The target is a T5orf172 domain-containing protein from Bradyrhizobium stylosanthis, or possibly one domain of it.

Target sequence: MRQGMAHVYWFRLVTGEKIVGHKIGWAFDYRQRLRQFRAVSISALGGLQYQAHRFQALESARLAFKVEQGILRTFDQHRHRSNREVLTGIDTSQIETVWDRYIREVLFGRLPPRP

Starting binder, an 84-residue minibinder: SDKKLMKNIDFVEFMEEYVDLVSPLSAKFNIIDMINIGIDILTKSGKDNSDKIRKLKDLLKKVKNDKNLDARKAYKEIISILES

Predicted starting complex, target first:
């Protein structure tokens, strides 16, 4: 199962109780990726935290990357200047609609995406 | 098995091509994860892959310590080791 499986993930970037950004990404295991980012964030910023919001297991890393890029491209005007995988100035609900659409298309579309 | 290895090689080649679409930190974490997966596949293959595993472990150490990692070169090195 873990071999050849990957996750598209959505982490929220939080300071205190405020969401300051949304990281859309992929990894072979989103929990390990969350640990990697938390380790760097804690040492560098002292207050910025990554919060796992959603993930979806998909059958290949190529598919997870395709979903990630599709979502980021949809919100290109919200992509952070310094980290193009982070969306800012946009609410969770706005992203959820697009996230749900991409996940639905990948899982239940007419043709499965190629690996 | 050989099928899993070939899928991993195909994906590494794909990521090398698209490295410009990935942030440097994400690319570094992807490289680390791909190396560890490669080591796991080779370890569980039932073949003697000690030389490839040693090379991947050496690359992993280099990647972890490289603050200015050339991600494209690292992806290419993973491919080279896996195909050797």
């Amino acid at each position: 199962m873990r071999q050849g499986m990957a996750h598209v993930y959505w982490f929220r970037l939080v300071t205190g109780e405020k969401i300051v950004g949304h990281k859309i990404g992929w990894a072979f295991d989103y929990r390990q990726r969350l640990r990697q980012f938390r380790a760097v964030s804690i040492s560098a910023l002292g207050g910025l935290q990554y919060q796992a919001h959603r993930f979806q297991a998909l059958e290949s890393a190529r598919l997870a990357f395709k979903v990630e890029q599709g979502i980021l491209r949809t919100f290109d005007q919200h992509r952070h200047r310094s980290n193009r995988e982070v969306l800012t100035g946009i609410d969770t609900s706005q992203i959820e609609t697009v996230w749900d659409r991409y996940i639905r298309e990948v899982l239940f579309g007419r043709l499965p995406p190629r690996p | 098995s050989d099928k899993k290895l070939m899928k991993n090689i195909d994906f590494v080649e794909f990521m090398e091509e698209y490295v410009d679409l990935v942030s440097p930190l994400s690319a570094k974490f992807n490289i680390i994860d791909m190396i560890n997966i490669g080591i796991d596949i080779l370890t569980k293959s039932g073949k003697d892959n000690s030389d490839k595993i040693r090379k991947l472990k050496d690359l992993l150490k280099k990647v972890k310590n490289d603050k200015n990692l050339d991600a494209r070169k690292a992806y290419k090195e993973i491919i080279s080791i896996l195909e050797s």

The site combines aromatic side chains (Trp26, Phe28, Phe37 and Phe65) with polar and charged ones, including Arg33, Gln36, Arg62 and Glu85. The binder meets it with two helices and the loop between them. All structures and binding outcomes here come from computational prediction, not measurement. Each mutant is built on the best design so far, the incumbent, and compared with it.

## Mutant 1: M6K/V19A/F29Y

Binder Met6 and Val19 have no steady target contact, while Phe29, in helix 2, packs against target Arg33, Gln36, Phe37 and Val40. With these edits introduced, predicted affinity rises sharply, and all three are carried forward.

Lys6 and Ala19 still make no steady contact, and Tyr29 keeps the old partners except Val40. Binder Leu21 gains target Gln69, while binder Asp33 loses a hydrogen bond to target Gln36. Tyrosine's hydroxyl may suit this partly polar patch, but no single edit can be credited.

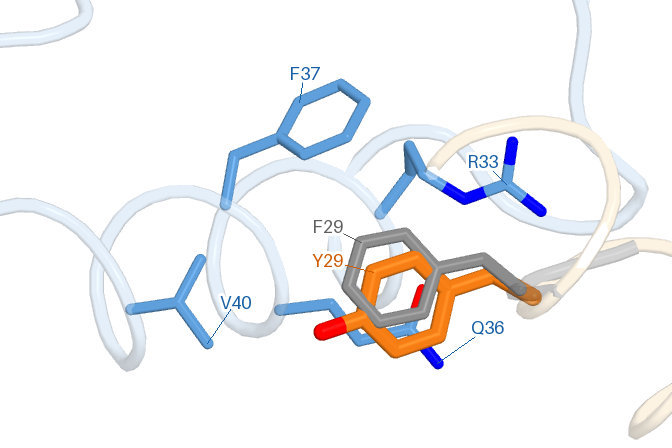
F29Y with target Arg33, Gln36, Phe37 and Val40, showing the old side chain in gray, the new in orange and target residues in blue. Throughout, dashed lines are the polar contacts of just the one model drawn; a bond that most other predictions lack is treated as absent in the text.

## Mutant 2: M34L

In the incumbent, Met34 of helix 2 lies against target Trp26. Swap in M34L and the design is predicted to bind more strongly, so it becomes the incumbent.

Leu34 rests on target Phe28 instead. Binder Lys4 gains a backbone hydrogen bond to target Gln3, and binder Asp33 and Ile37 reach target Met1. The less flexible leucine may settle more readily against an aromatic ring.

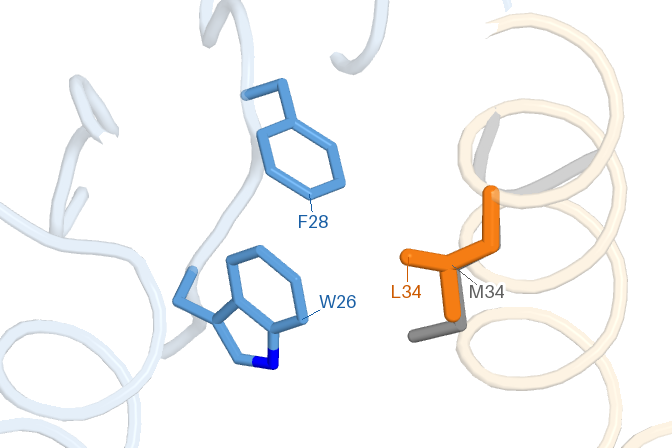
M34L with target Trp26 and Phe28.

## Mutant 3: S23H

Binder Ser23, in the loop, touches target Glu85 and hydrogen-bonds to it through side chain and backbone. The model suggests that S23H leaves affinity higher than before, and the edit is kept.

His23 retains the backbone bond and packs against both Glu85 and Asn83 of the target, while the contacts with target Met1 disappear. The ring's broader coverage of this polar loop probably outweighs the lost serine bond.

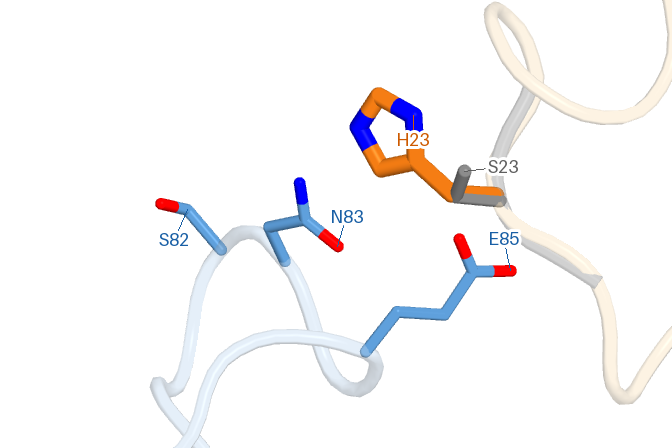
S23H with target Ser82, Asn83 and Glu85.

## Mutant 4: V22L

Val22, in the binder's loop, sits on target Phe65. With V22L introduced, predicted affinity falls steeply, and the incumbent stands.

Leu22 still touches Phe65, but binder Leu21 loses that ring and binder Phe11 loses target Phe28. The longer side chain may displace its neighbours, which suggests that size matters here as well as hydrophobicity.

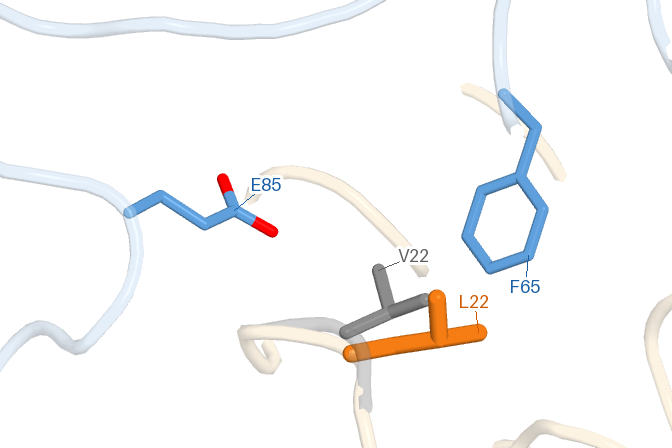
V22L with target Phe65 and Glu85.

## Mutant 5: V22D

This edit puts an acid in place of the valine that contacts target Phe65. The result is predicted to be a much weaker binder and is set aside.

Asp22 gives up Phe65 and lies near target Glu68 and Glu85. Lost nonpolar packing and repulsion between like charges probably both contribute.

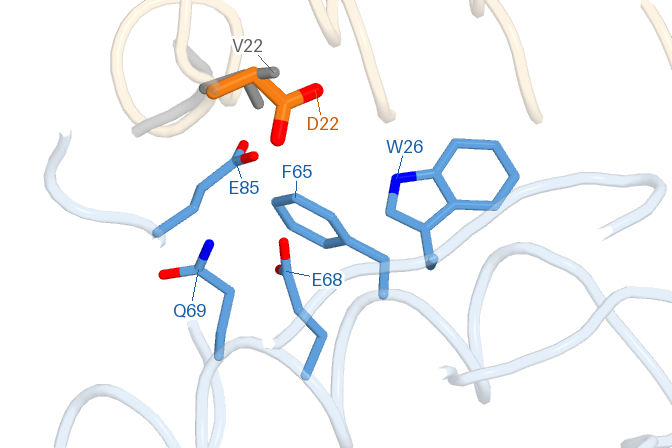
V22D with target Phe65, Glu68 and Glu85.

## Mutant 6: L21H/V22R/H23T

Binder Leu21 touches target Phe65 and Gln69, Val22 touches Phe65, and His23 engages Asn83 and Glu85. The model puts affinity far lower with these edits, and none is kept.

Arg22 contacts Phe65 and forms salt bridges with target Glu68 and Glu85. However, His21 only grazes Gln69, and Thr23 keeps Asn83 but loses Glu85, backbone bond included. Complementary charge apparently cannot offset the disruption, although the individual effects are not separable.

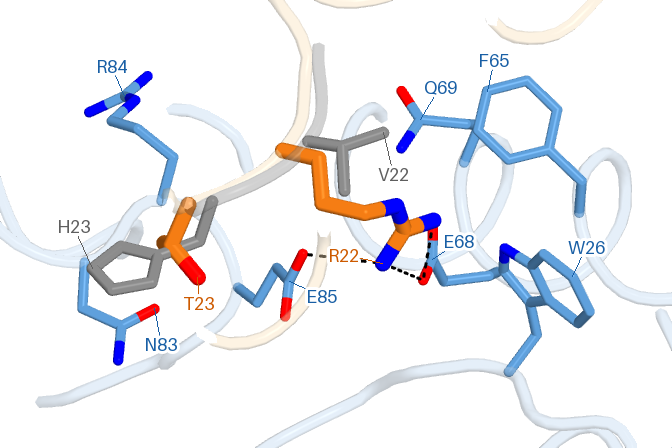
H23T and V22R with target Phe65, Glu68, Asn83 and Glu85.

## Mutant 7: Y18E/Y29H/D33E

Binder Tyr18, in helix 1, contacts target Phe65 and Pro115, and Tyr29 covers target Arg33, Gln36 and Phe37. Binder Asp33 touches target Phe28 and forms a salt bridge with target Arg33. With the three edits introduced, computed affinity drops sharply, so the incumbent remains.

Glu18 loses Pro115, His29 loses Phe37, and Glu33 loses the salt bridge. New hydrogen bonds, from His29 to target Gln36 and Glu33 to target Gln32, seem a poor exchange.

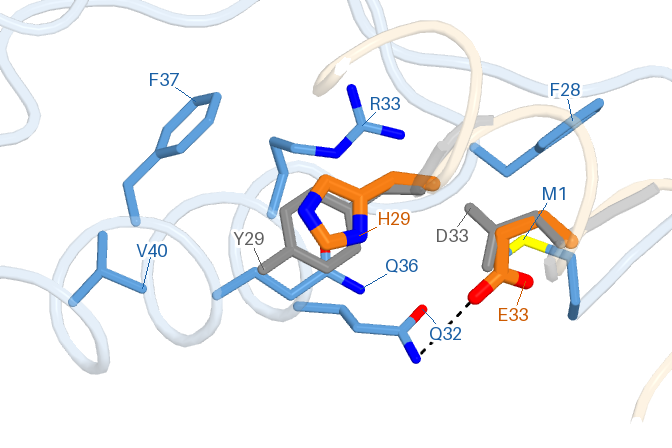
Y29H and D33E with target Phe28, Gln32, Arg33, Gln36 and Phe37.

## Mutant 8: F14L

Phe14, in binder helix 1, lies against target Arg62 and Phe65. Swap in F14L and the design ends up far weaker in predicted binding, so phenylalanine stays.

Leu14 reaches only Phe65. Binder Leu21 loses target Phe65 and Gln69, and binder Phe11 loses target Phe28, though binder Ser26 gains a hydrogen bond to target Lys23. The broad aromatic ring probably helps seat the whole helix.

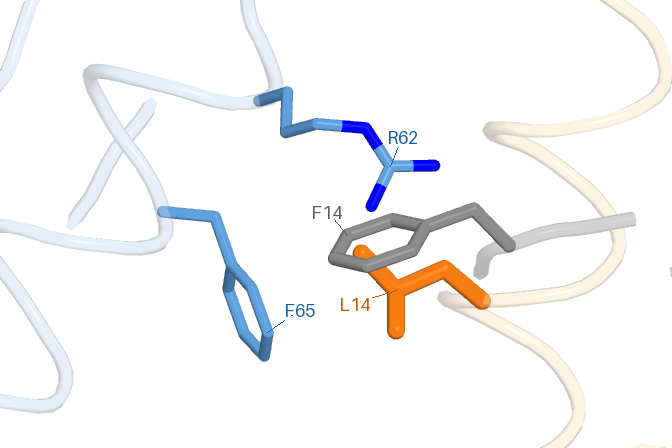
F14L with target Arg62 and Phe65.

## Mutant 9: L25F

Leu25, early in binder helix 2, contacts target Phe37. The model suggests that L25F leaves affinity lower than before, and it is not adopted.

Phe25 makes no steady target contact, and binder Phe11 again loses target Phe28, while binder Ile37 gains target Met1. A rigid ring may be unable to occupy the space that leucine fills.

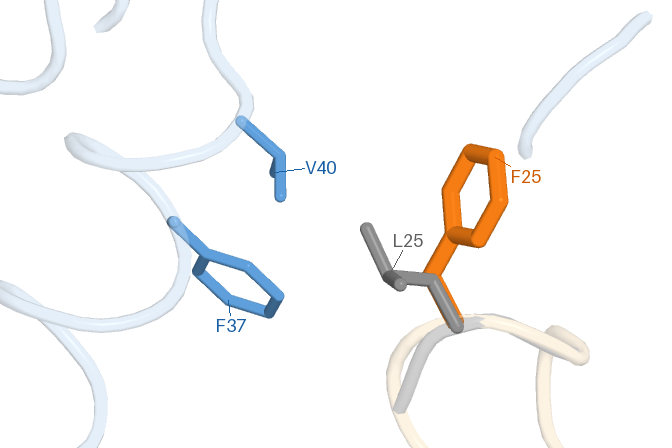
L25F with target Phe37 and Val40.

## Mutant 10: F11Y/L21I/I37T

Binder Phe11, in helix 1, packs against target Trp26, Phe28, Ala61 and Arg62. Leu21 touches target Phe65 and Gln69, and Ile37, in helix 2, touches Phe28. With these edits, predicted affinity falls substantially, and the incumbent is retained.

Tyr11 keeps only Phe28 and Ala61, Ile21 loses Gln69, and Thr37 leaves Phe28 and merely brushes target Met1. Hydroxyl groups may fit this nonpolar surface poorly, but packing thins at every edited position, so the cause is unresolved.

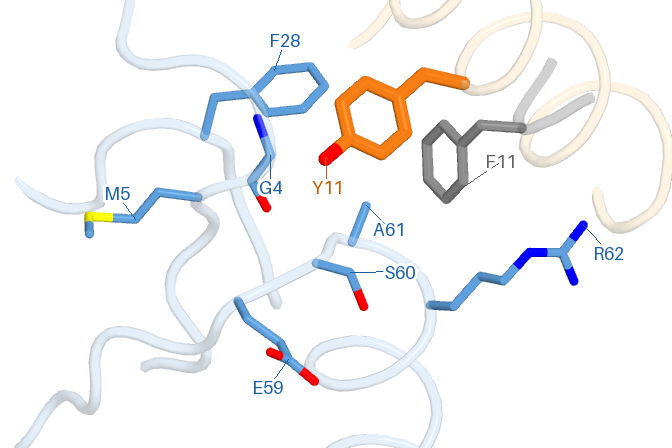
F11Y with target Phe28, Ala61 and Arg62.

## Mutant 11: F14L/M15E/L25I

Binder Phe14 contacts target Arg62 and Phe65, Met15 spans Trp26 and Phe65, and Leu25 meets Phe37. Swapping all three gives a much weaker predicted binder, which is discarded.

The model finds no reliable placement, so new contacts cannot be described. F14L is already unfavorable alone, and a charge between the target's aromatic rings could add to the penalty.

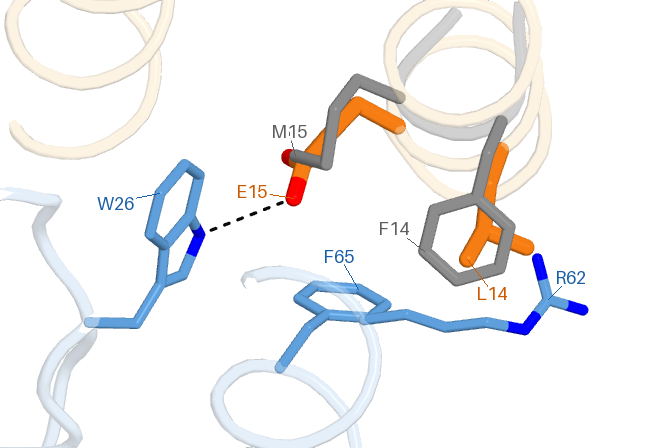
M15E and F14L with target Trp26, Arg62 and Phe65.

## Mutant 12: K4R/M15F/L21M

Binder Lys4 touches target Gln3 and makes a backbone hydrogen bond to it. Met15 contacts target Trp26 and Phe65, and Leu21 contacts Phe65 and Gln69. The model indicates far lower affinity for this combination, leaving the incumbent in place.

Arg4 touches Gln3 without the bond, Phe15 adds target Ala61, and Met21 leaves Phe65, only skimming target Gln69 and Glu85. Poorer packing at position 21 is one plausible cause, but is not isolated.

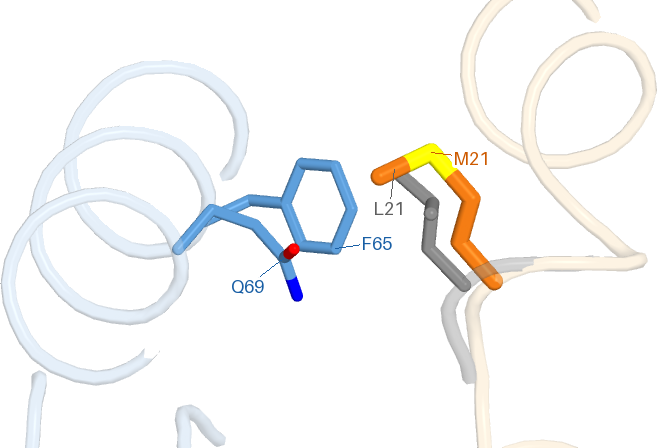
L21M with target Phe65 and Gln69.

## Mutant 13: D33E

Binder Asp33 rests on target Phe28 and pairs with target Arg33. With D33E introduced alone, predicted affinity falls, and aspartate is retained.

Glu33 keeps Phe28 but, as in mutant 7, loses the salt bridge. The charge is unchanged, so the extra methylene probably misplaces the carboxylate.

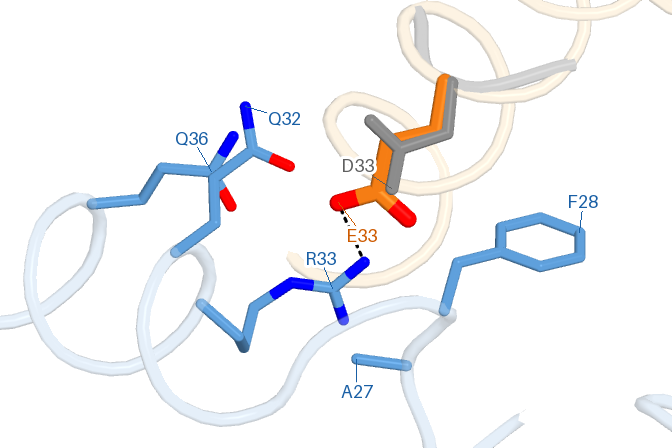
D33E with target Phe28 and Arg33.

## Mutant 14: L25Y

Tyrosine replaces the binder leucine that touches target Phe37. The design ends up a weaker binder in the prediction and is not carried forward.

Like Phe25, Tyr25 has no lasting target contact, which supports the inference that an aromatic ring fits poorly here.

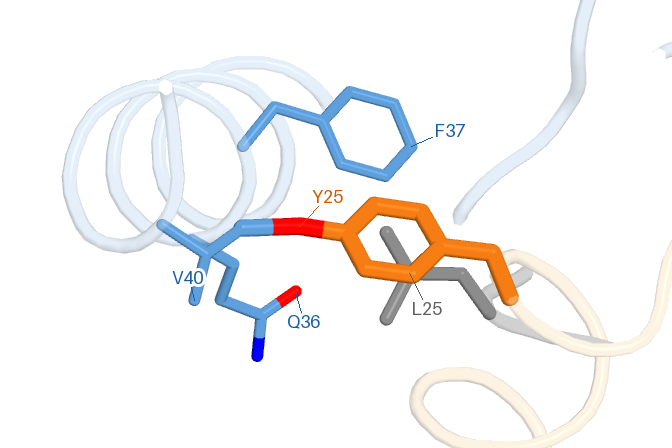
L25Y with target Gln36, Phe37 and Val40.

## Mutant 15: Y29G

Binder Tyr29 lies across target Arg33, Gln36 and Phe37. The model suggests that Y29G leaves affinity far below the incumbent's, so tyrosine stays.

Gly29 loses Phe37 and scarcely reaches the others. Removing the ring probably leaves this patch uncovered, and glycine may also destabilize the helix.

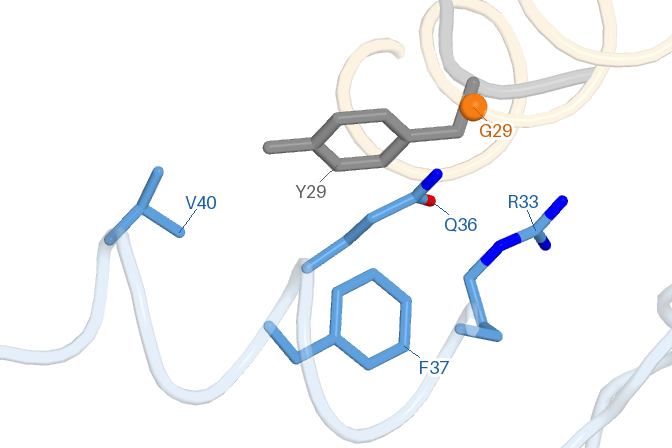
Y29G with target Arg33, Gln36 and Phe37.

## Mutant 16: D33Y/I37V/I41T

Binder Asp33 and Ile37 both contact target Phe28, Asp33 also pairs with target Arg33, and Ile41 just brushes target Gln3. With these edits introduced, predicted affinity falls sharply, and they are rejected.

No dependable bound arrangement emerges. Tyrosine cannot supply the salt bridge and valine offers less packing surface, but these explanations rest on chemistry alone.

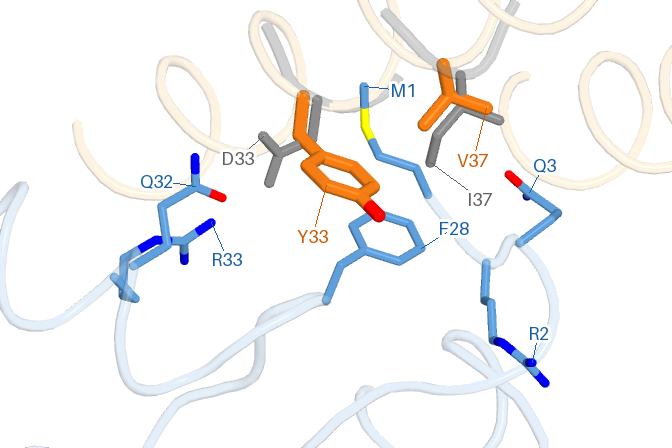
D33Y and I37V with target Phe28 and Arg33.

## Final design

The best design is mutant 3, carrying M6K/V19A/S23H/F29Y/M34L. It is predicted to bind far better than the starting design, and its interface is modelled with confidence.

Final sequence: SDKKLKKNIDFVEFMEEYADLVHPLSAKYNIIDLINIGIDILTKSGKDNSDKIRKLKDLLKKVKNDKNLDARKAYKEIISILES

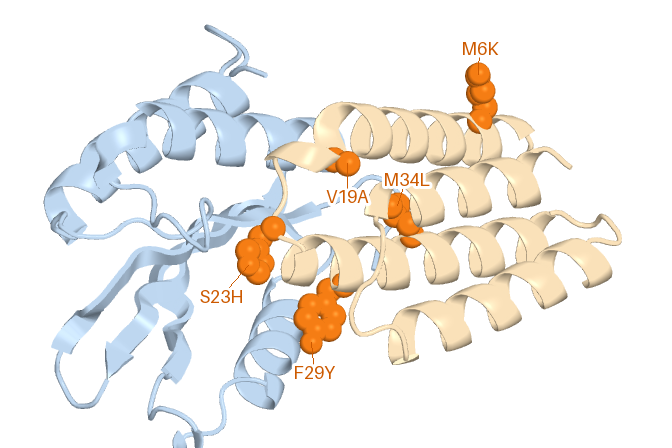
The final complex, with the target in pale blue, the binder in pale orange and side chains that differ from the start as orange spheres.

## What the target wants from a binder

The predictions favor closely fitted packing on the target's aromatic residues. Binder Phe14, Met15, Tyr18, Leu21 and Val22 surround target Phe65, with the clearest evidence for an aromatic ring at 14 and a compact nonpolar side chain at 22. Binder Phe11, Leu34 and Ile37 cover target Phe28. Target Phe37 is served by leucine at binder position 25 and a large ring at 29. The preferences at 11, 15, 18, 21 and 37 are less certain, since they come from combined edits.

Among polar contacts, the predictions favor the short acid Asp33 opposite target Arg33, and His23 against target Asn83 and Glu85 with its backbone bond intact. Binder Ser26 and Asn30 also hydrogen-bond to target Glu85 and Arg33, respectively, but are untested. The predictions argue against enlarging or charging position 22, placing an aromatic at 25, shrinking 14 or 29, lengthening the acid at 33, and trading established packing for new polar bonds.